Substitutions in a minibinder against replication factor A protein 3

The target was replication factor A protein 3 from Tremellomycetes, or possibly one domain of it. This protein is the small subunit of the eukaryotic complex that binds single-stranded DNA.

The site combined a helical surface with neighboring strands and loops, mixing nonpolar side chains with several charged ones. A 63-residue minibinder faced it mainly with its second and third helices. All structures and binding effects described here were computed from models of the interface, and none was measured.

Target sequence: MSLFGPTPRVNAARLAQYKSQTVRLTGKVVRMDGDTAIIEASDGGQVQIKLHREANISDPFVEILGKVNDDLTIKVFSSMNLGSDLDLGVVEKVVQLAHTDKASGVFSD

Starting binder sequence: ERRVKRRLREVLRGASKAIQVLIRDFPRISLETIDEFLKELAEISPEVRRIYEEFRRILREDQ

Predicted structure:
């Protein structure tokens, strides 16, 4: 499995280039409203996600895997709780590193 | 290089869950790139700094 795998890591600013694709987003839960939530992404942008009833988001920080809709919301396929203490600056740096040529060229094997 | 990456995976198992998830695939890229990435993250994360120090120790021992 490559560093990107089939699911690139993104921040809010990158969502428009991944419409109709599955992405991995790490961020802080800002609000939960029934079957939707707002996630603060690593670049500070807020992203609305659409949850199914089996989603289990219980920590302030999460990683979601989901499909980017045309309106830039994300339909969540799965989620992972990441605890209560995560520096989003570190997350943003990981996102930046994951999109460099060095990360992509090595994983094409 | 295979021995170094195995030891790096062991170091990563001791990291917090969030860091493990964020960088779990780093051992799959070249050692040169791993060094660059960990060094950059170490500038802003004390936890990754500790990981980077262990990685540098592993490199010295494997020469």
């Amino acid at each position: 499995m490559s560093l990107f795998g089939p699911t690139p890591r993104v921040n809010a600013a990158r969502l428009a280039q991944y419409k109709s694709q599955t992405v991995r987003l790490t961020g802080k839960v800002v609000r939960m409203d029934g079957d939707t939530a707002i996630i603060e992404a690593s670049d500070g942008g807020q992203v609305q996600i659409k949850l199914h009833r089996e989603a289990n988001i219980s920590d302030p920080f999460v990683e979601i895997l989901g499909k980017v809709n045309d309106d830039l919301t994300i339909k969540v396929f799965s989620s992972m709780n990441l605890g209560s203490d995560l520096d989003l600056g570190v997350v943003e740096k990981v996102v930046q590193l994951a999109h460099t040529d060095k990360a992509s060229g090595v994983f094409s094997d | 290089e295979r021995r170094v990456k195995r030891r790096l995976r062991e170091v990563l198992r001791g990291a917090s869950k969030a860091i493990q998830v964020l960088i779990r695939d780093f051992p799959r890229i070249s050692l040169e790139t791993i060094d660059e990435f960990l060094k950059e993250l170490a500038e802003i994360s004390p936890e990754v700094r500790r990981i980077y120090e262990e990685f540098r120790r592993i490199l010295r021992e494997d020469q």

On the binder's second helix, K17, A18, V21 and L22 lay against target M80, L82, L86 and V91, while R24 and D25 sat near target R9 and L3, respectively. Binder I29, in the following loop, met target V106 and F107. On the third helix, F37, L41 and I44 covered target V90, K93, V94, L97 and A103, and E36 and E40 formed salt bridges with target K102 and K93. Each step made substitutions in the binder and compared the result with the working design, the best one up to that point.

Step 1. R24E/F26I was computed to be strongly unfavorable. Both positions lay on the second helix, where binder R24 had been near the like charges of target R9 and R24, and binder F26 had only grazed target L3. Glutamate might have been expected to relieve the repulsion, but the variant could not be placed reliably on the target, and neither substitution could be singled out. The starting sequence remained the working design.

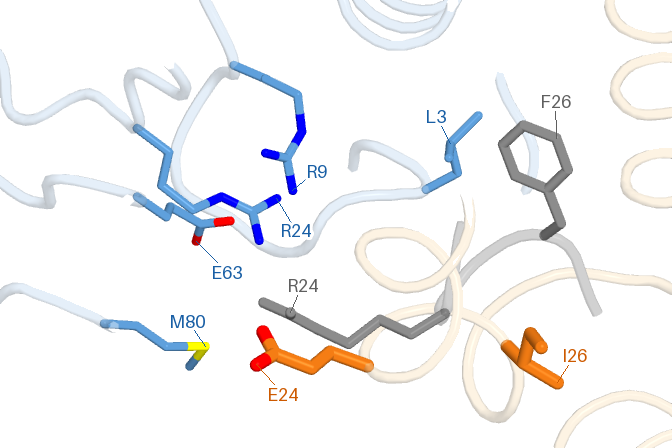
R24E/F26I near target L3, R9, R24, E63 and M80, with old side chains in gray, new ones in orange and target residues in blue. In every panel, a dashed line is a polar contact in that particular model; some don't hold up in repeat predictions, and the text doesn't count them.

Step 2. With F37G, predicted affinity was much lower. The binder's phenylalanine had rested against target L97 and A103, whereas glycine hardly reached L97. Binder L41 picked up target V90, but binder I29 lost target F107 and binder I44 lost target K93. Removing the ring probably left a nonpolar patch uncovered, and glycine may also have loosened the third helix.

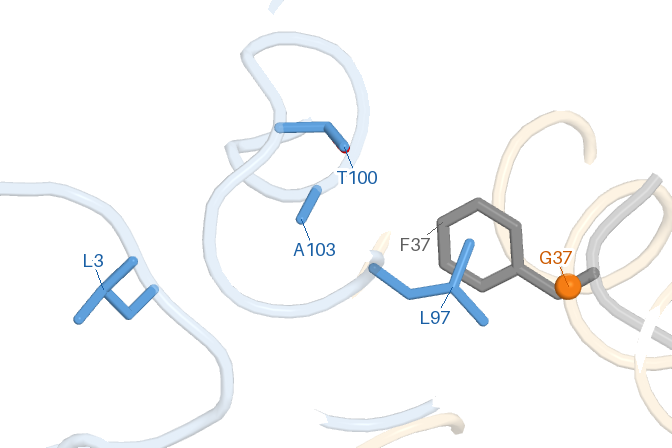
F37G with target L3, L97, T100 and A103.

Step 3. F37R/E40V came out far behind in the prediction. The pair put a charge where the binder's ring had met target L97 and A103, and removed the carboxylate that had paired with target K93. Either could plausibly have been costly, but the model found no dependable binding arrangement in which to examine them.

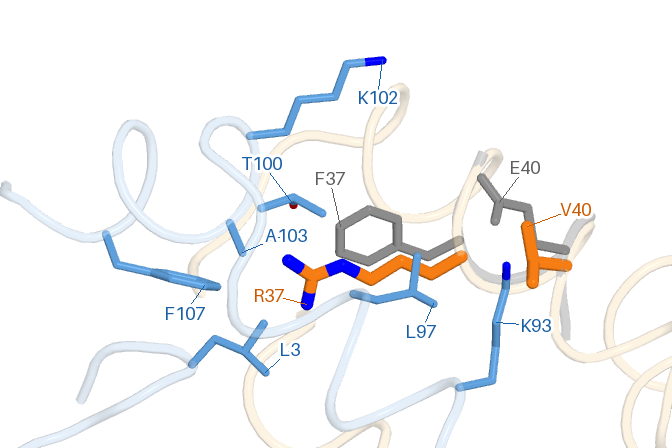
F37R/E40V, laid onto the earlier design's pose, with target L3, K93, L97, T100, K102, A103 and F107.

Step 4. R28M was predicted to be harmless, though no real improvement. At the end of the binder's second helix, arginine had brushed target M1 and F107, and methionine made similarly faint contact with target V106. The position seemed too peripheral for the loss of charge to matter. The working design kept its arginine.

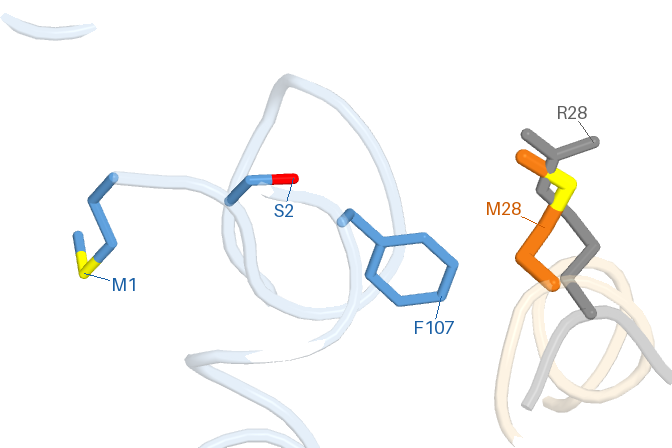
R28M beside target M1, S2 and F107.

Step 5. R24E/R28Y left predicted affinity about the same and was not adopted. Binder E24 formed salt bridges with target R9 and R24 but also approached the negative charge of target E63, while binder Y28 just reached target M1. Binder F37 gained target K102, and binder K17 lost its hydrogen bond to the backbone of target N81. With both charges present on this patch, reversing the binder's charge may have exchanged one repulsion for another. That R24E was tolerated here cast suspicion on F26I in step 1, without proving it responsible.

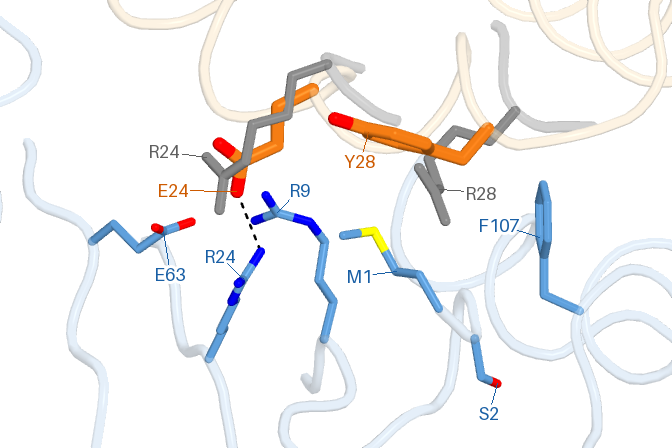
R24E/R28Y among target M1, S2, R9, R24, E63 and F107.

Step 6. A18G/L22A made the binder less likely to bind, by the model. Binder A18 had sat against target L86 and binder L22 against target V91; their smaller replacements only skimmed the surface, G18 at target L86 and A22 at target R9 and V94. Binder K17 and I19 found target L82 and V90, but binder I29 and F37 lost target F107 and A103. The second helix probably filled its nonpolar seat less well, although the cost could not be divided between the substitutions.

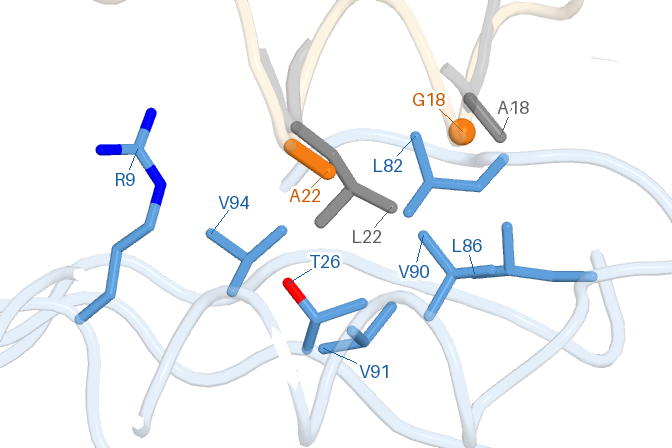
A18G/L22A with target R9, T26, L82, L86, V90, V91 and V94.

Step 7. For L22Y/S45R, the computed effect was strongly unfavorable. Binder L22 had been in contact with target V91, while S45, in the loop after the third helix, had lain at the fringe of target V90. Tyrosine may have been too bulky for the leucine's place. That remained a guess, since the variant's placement was uncertain and arginine had been introduced alongside it.

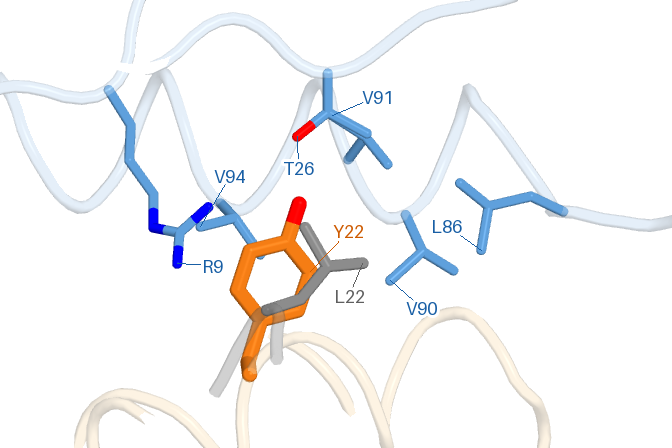
L22Y with target R9, T26, L86, V90, V91 and V94.

Step 8. F37L was predicted to be very harmful. Leucine preserved the nonpolar character of the binder side chain facing target L97 and A103, yet no trustworthy pose emerged. Together with step 2, this suggested that the patch needed the size or flat shape of the ring, and that hydrophobicity alone was insufficient.

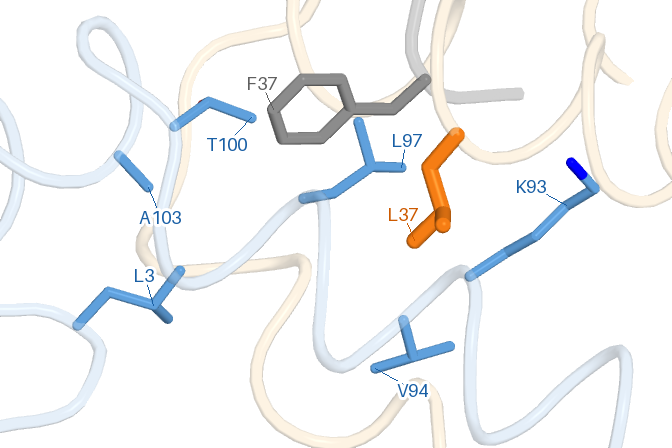
F37L with target L3, K93, V94, L97, T100 and A103.

Step 9. I29L came out ahead in the prediction. In the loop between the binder's two contacting helices, isoleucine had lain against target V106 and F107. Leucine kept V106 and exchanged F107 for A103, and binder T33 gained contact with target K102. The two side chains are the same size, but leucine branches farther from the backbone, which may have let the loop and the start of the third helix settle more closely. I29L entered the working design.

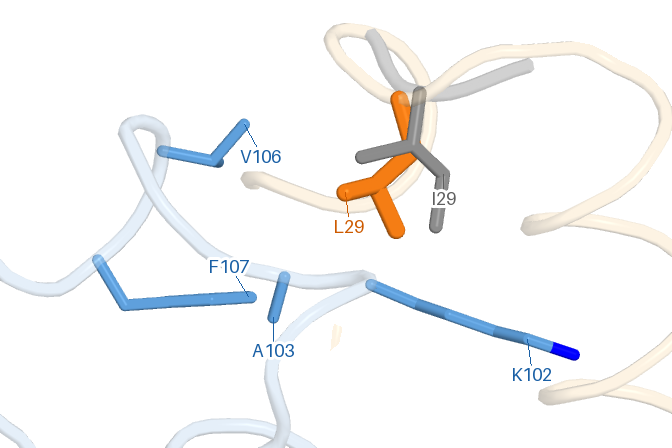
I29L with target K102, A103, V106 and F107.

Step 10. Predicted affinity was far lower for A18T/L22Y. Binder T18 kept target L86, added D87 and V90, and hydrogen-bonded to the D87 backbone. Binder Y22 met target R9 and V94 in place of the leucine's partners, T26 and V91. The whole binder shifted: its K17 moved from target M80 to L82, its F37 reached target F4, its T33 left target K102, and its V21 lost the backbone hydrogen bond to target R9. The larger side chains appeared to win local contacts by displacing the helix. Tyrosine at position 22 had now featured in two poor variants, though never alone.

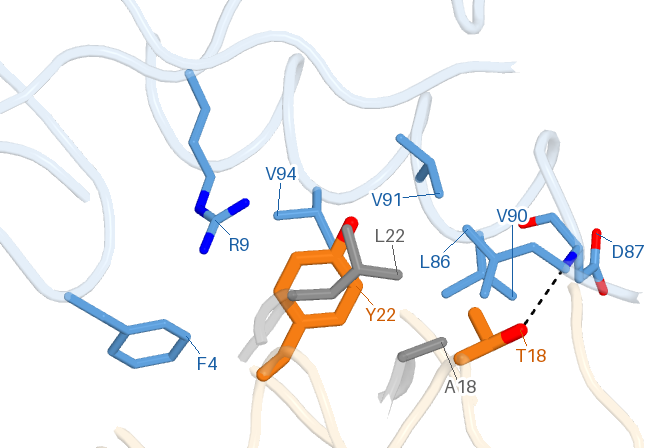
A18T/L22Y with target F4, R9, L86, D87, V90, V91 and V94.

Step 11. L41N left the binder much less likely to bind, by the model. This third-helix leucine had nestled against target K93, V94 and L97, and the asparagine variant had no well-defined position on the target. A polar amide would probably have been a poor partner for this largely hydrocarbon surface, giving up water without finding replacement hydrogen bonds.

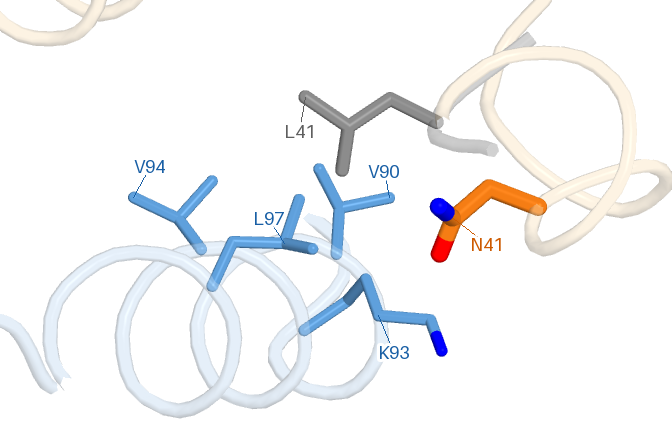
L41N, laid onto the earlier design's pose, with target V90, K93, V94 and L97.

Step 12. K17I/L29V was computed to be unfavorable. Binder K17 had lain along target M80 and hydrogen-bonded to the backbone of target N81, whereas isoleucine contacted target L82. In the loop, valine gave up target A103 and V106 for target L3, which binder F26 and F37 also now met. A shorter side chain branched near the backbone may have undone the fit gained in step 9, but the pair did not isolate that effect.

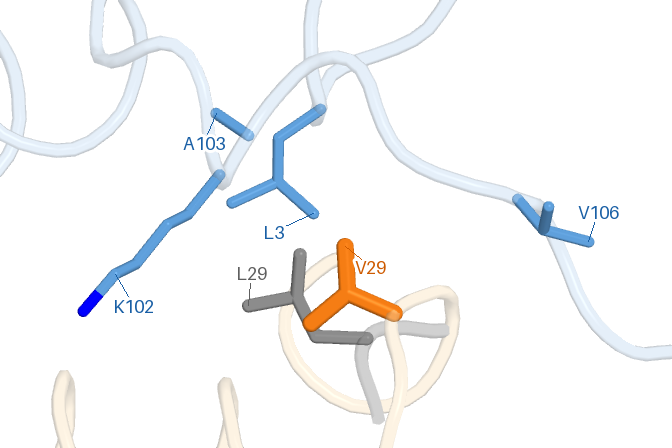
L29V with target L3, K102, A103 and V106.

Step 13. K17L came out level in the prediction, and the working design was unchanged. The binder's leucine only lightly touched target N81 and L82, giving up the lysine's M80 contact and its hydrogen bond. Those interactions therefore seemed dispensable. This pointed toward L29V as the liability in step 12, although isoleucine and leucine need not behave alike at position 17.

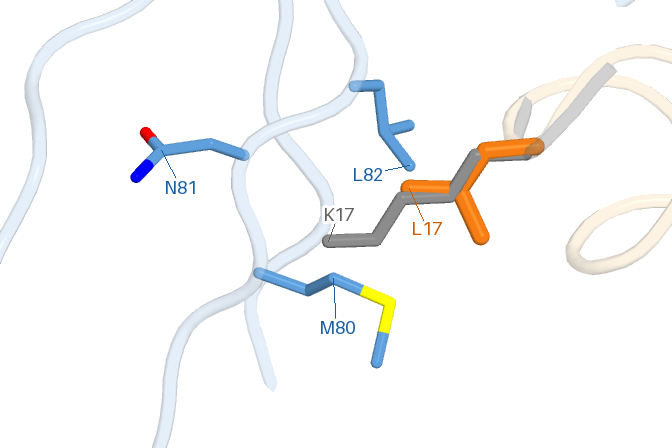
K17L beside target M80, N81 and L82.

Step 14. With E1S/F26Y, predicted affinity was higher. Neither residue at the binder's first position made a lasting contact with the target. Nor had F26 in the working design, but tyrosine just reached target V94 and L97. Binder L22 gained target V94, while binder K17 lost its hydrogen bond to target N81. The second helix may have seated a little better, but these small changes did not fully explain the gain or show which substitution supplied it. Both joined I29L in the working design.

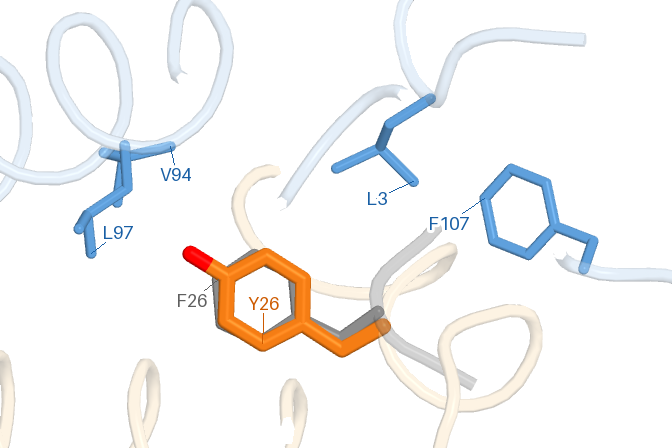
F26Y with target L3, V94, L97 and F107.

Step 15. L41I was predicted to be harmless but offered no gain, so leucine stayed. The binder's isoleucine retained target L97 while losing close contact with target K93 and V94. Set beside the asparagine of step 11, it suggested that nonpolar bulk mattered more here than exact shape.

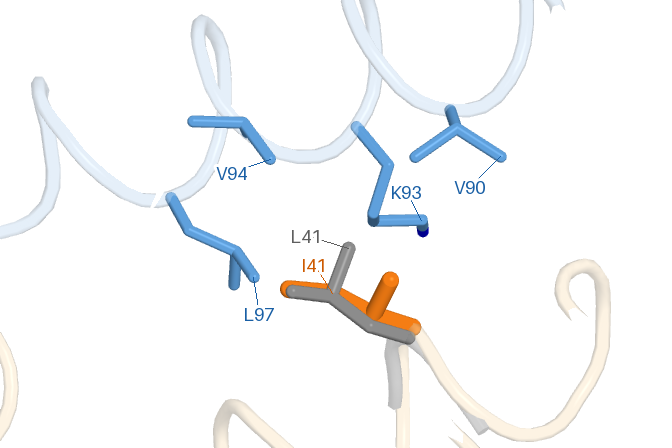
L41I with target V90, K93, V94 and L97.

Step 16. D25S fell far behind in the prediction. On the binder's second helix, aspartate had made only glancing contact with target L3, and serine had no consistent partner. Binder K17 even recovered its hydrogen bond to target N81. The contacts did not explain so large a loss, though the negative charge may have helped at longer range, near target R9 and R24.

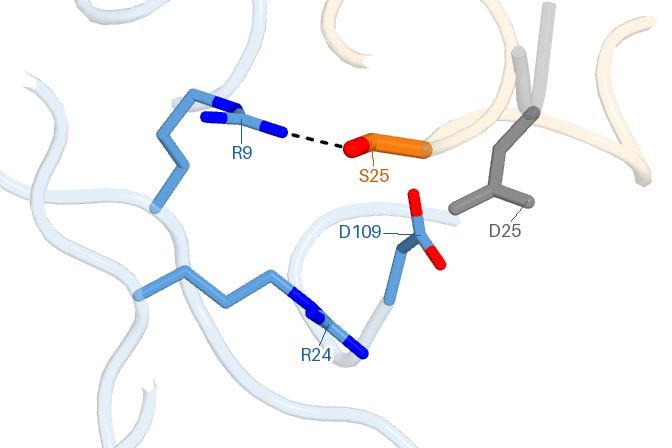
D25S, with the old binder laid onto the new pose, near target R9, R24 and D109.

Step 17. The model made R28K/F37M much less likely to bind. Binder position 28 stayed marginal, moving from the edge of target F107 to that of target G5 and P6. Binder M37 kept target L97 but lost the ring's contacts with target K102 and A103, and the return of binder K17's hydrogen bond to target N81 did not compensate. Given the earlier tolerance at position 28 and sensitivity at 37, F37M was the likelier cause, though it was not tested alone.

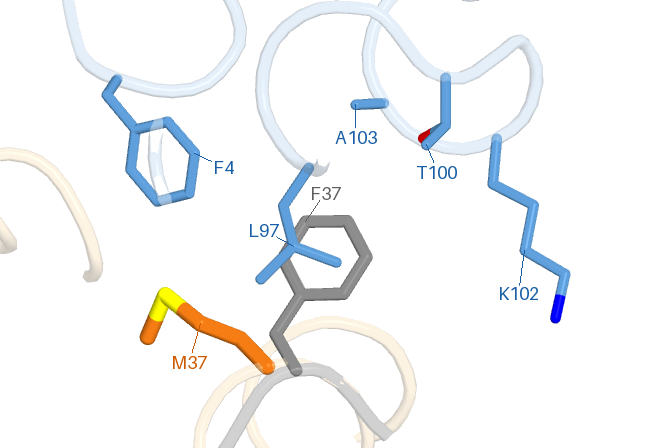
F37M with target F4, L97, T100, K102 and A103.

Step 18. R24N was computed to be neutral and was not carried forward. Asparagine removed the binder's positive charge from beside target R9 and R24 and made no regular contact itself, while binder D25 gained a salt bridge with target R24. As in step 5, a more attractive-looking arrangement of charges brought no clear predicted benefit.

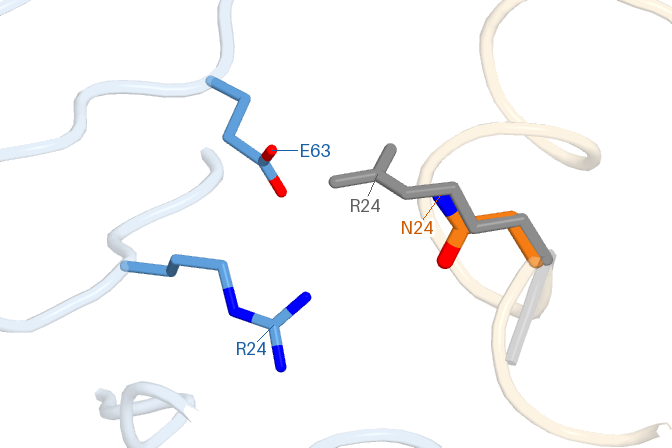
R24N near target R24 and E63.

Step 19. V21K/D25E was predicted to be severely harmful. Binder V21 had fitted against target E63 and L82, with its backbone hydrogen-bonded to target R9, and binder D25 had lightly touched target L3. The variant could not be positioned with any certainty. Lysine may have been too long and too positive for a close fit beside that arginine, but position 25 had also proved sensitive, so the cause stayed unresolved.

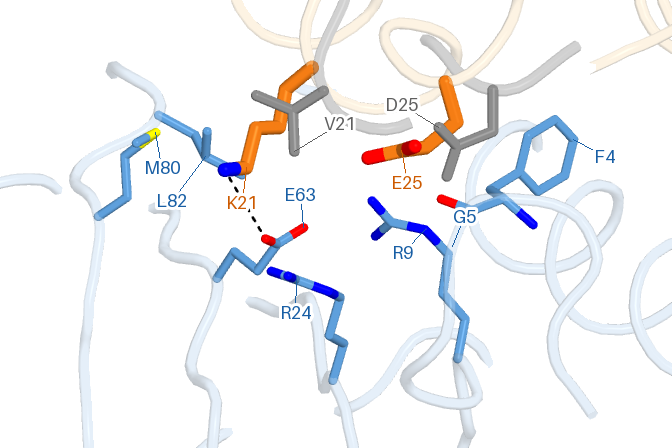
V21K/D25E with target F4, G5, R9, R24, E63, M80 and L82.

The best design overall was the one from step 14, carrying E1S/F26Y/I29L. It came out far ahead of the starting binder in the prediction, and its interface was modelled with confidence. In that model binder L29 rested on target L3, so its partners from step 9 were not a fixed feature.

Final binder sequence: SRRVKRRLREVLRGASKAIQVLIRDYPRLSLETIDEFLKELAEISPEVRRIYEEFRRILREDQ

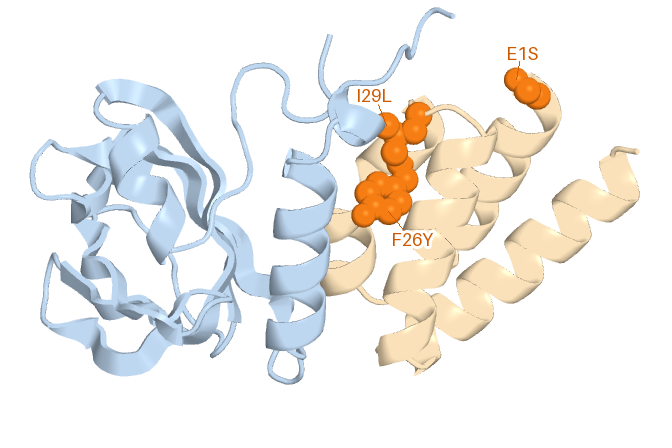
The whole final complex, with the target in pale blue, the binder in pale orange and the side chains that differ from the start as orange spheres.

Against this target, the predictions favored a nonpolar core spread over two binder helices. On the third helix, they favored phenylalanine at 37, covering target L97, K102 and A103, and leucine or isoleucine at 41, against target L97. Binder I44 on target V90 and K93, and the salt bridges from binder E36 and E40 to target K102 and K93, persisted in the final design but were never tested individually.

On the second helix, the preferred designs kept a small alanine at 18 against target L86, valine at 21 against target E63 and L82, and leucine at 22 against target T26, V91 and V94, although all that evidence came from paired substitutions. The predictions also favored aspartate at 25, leucine in the loop at 29, and tyrosine at 26 together with serine at 1. Binder positions 17, 24 and 28 each tolerated some change without gaining from it.

The changes to avoid, by the model, were losing the ring at binder position 37, placing a polar amide at 41, exchanging the aspartate at 25 for serine, and shrinking or enlarging 18 and 22 together. A close nonpolar fit appeared to count for more than added salt bridges or hydrogen bonds at the rim of the site.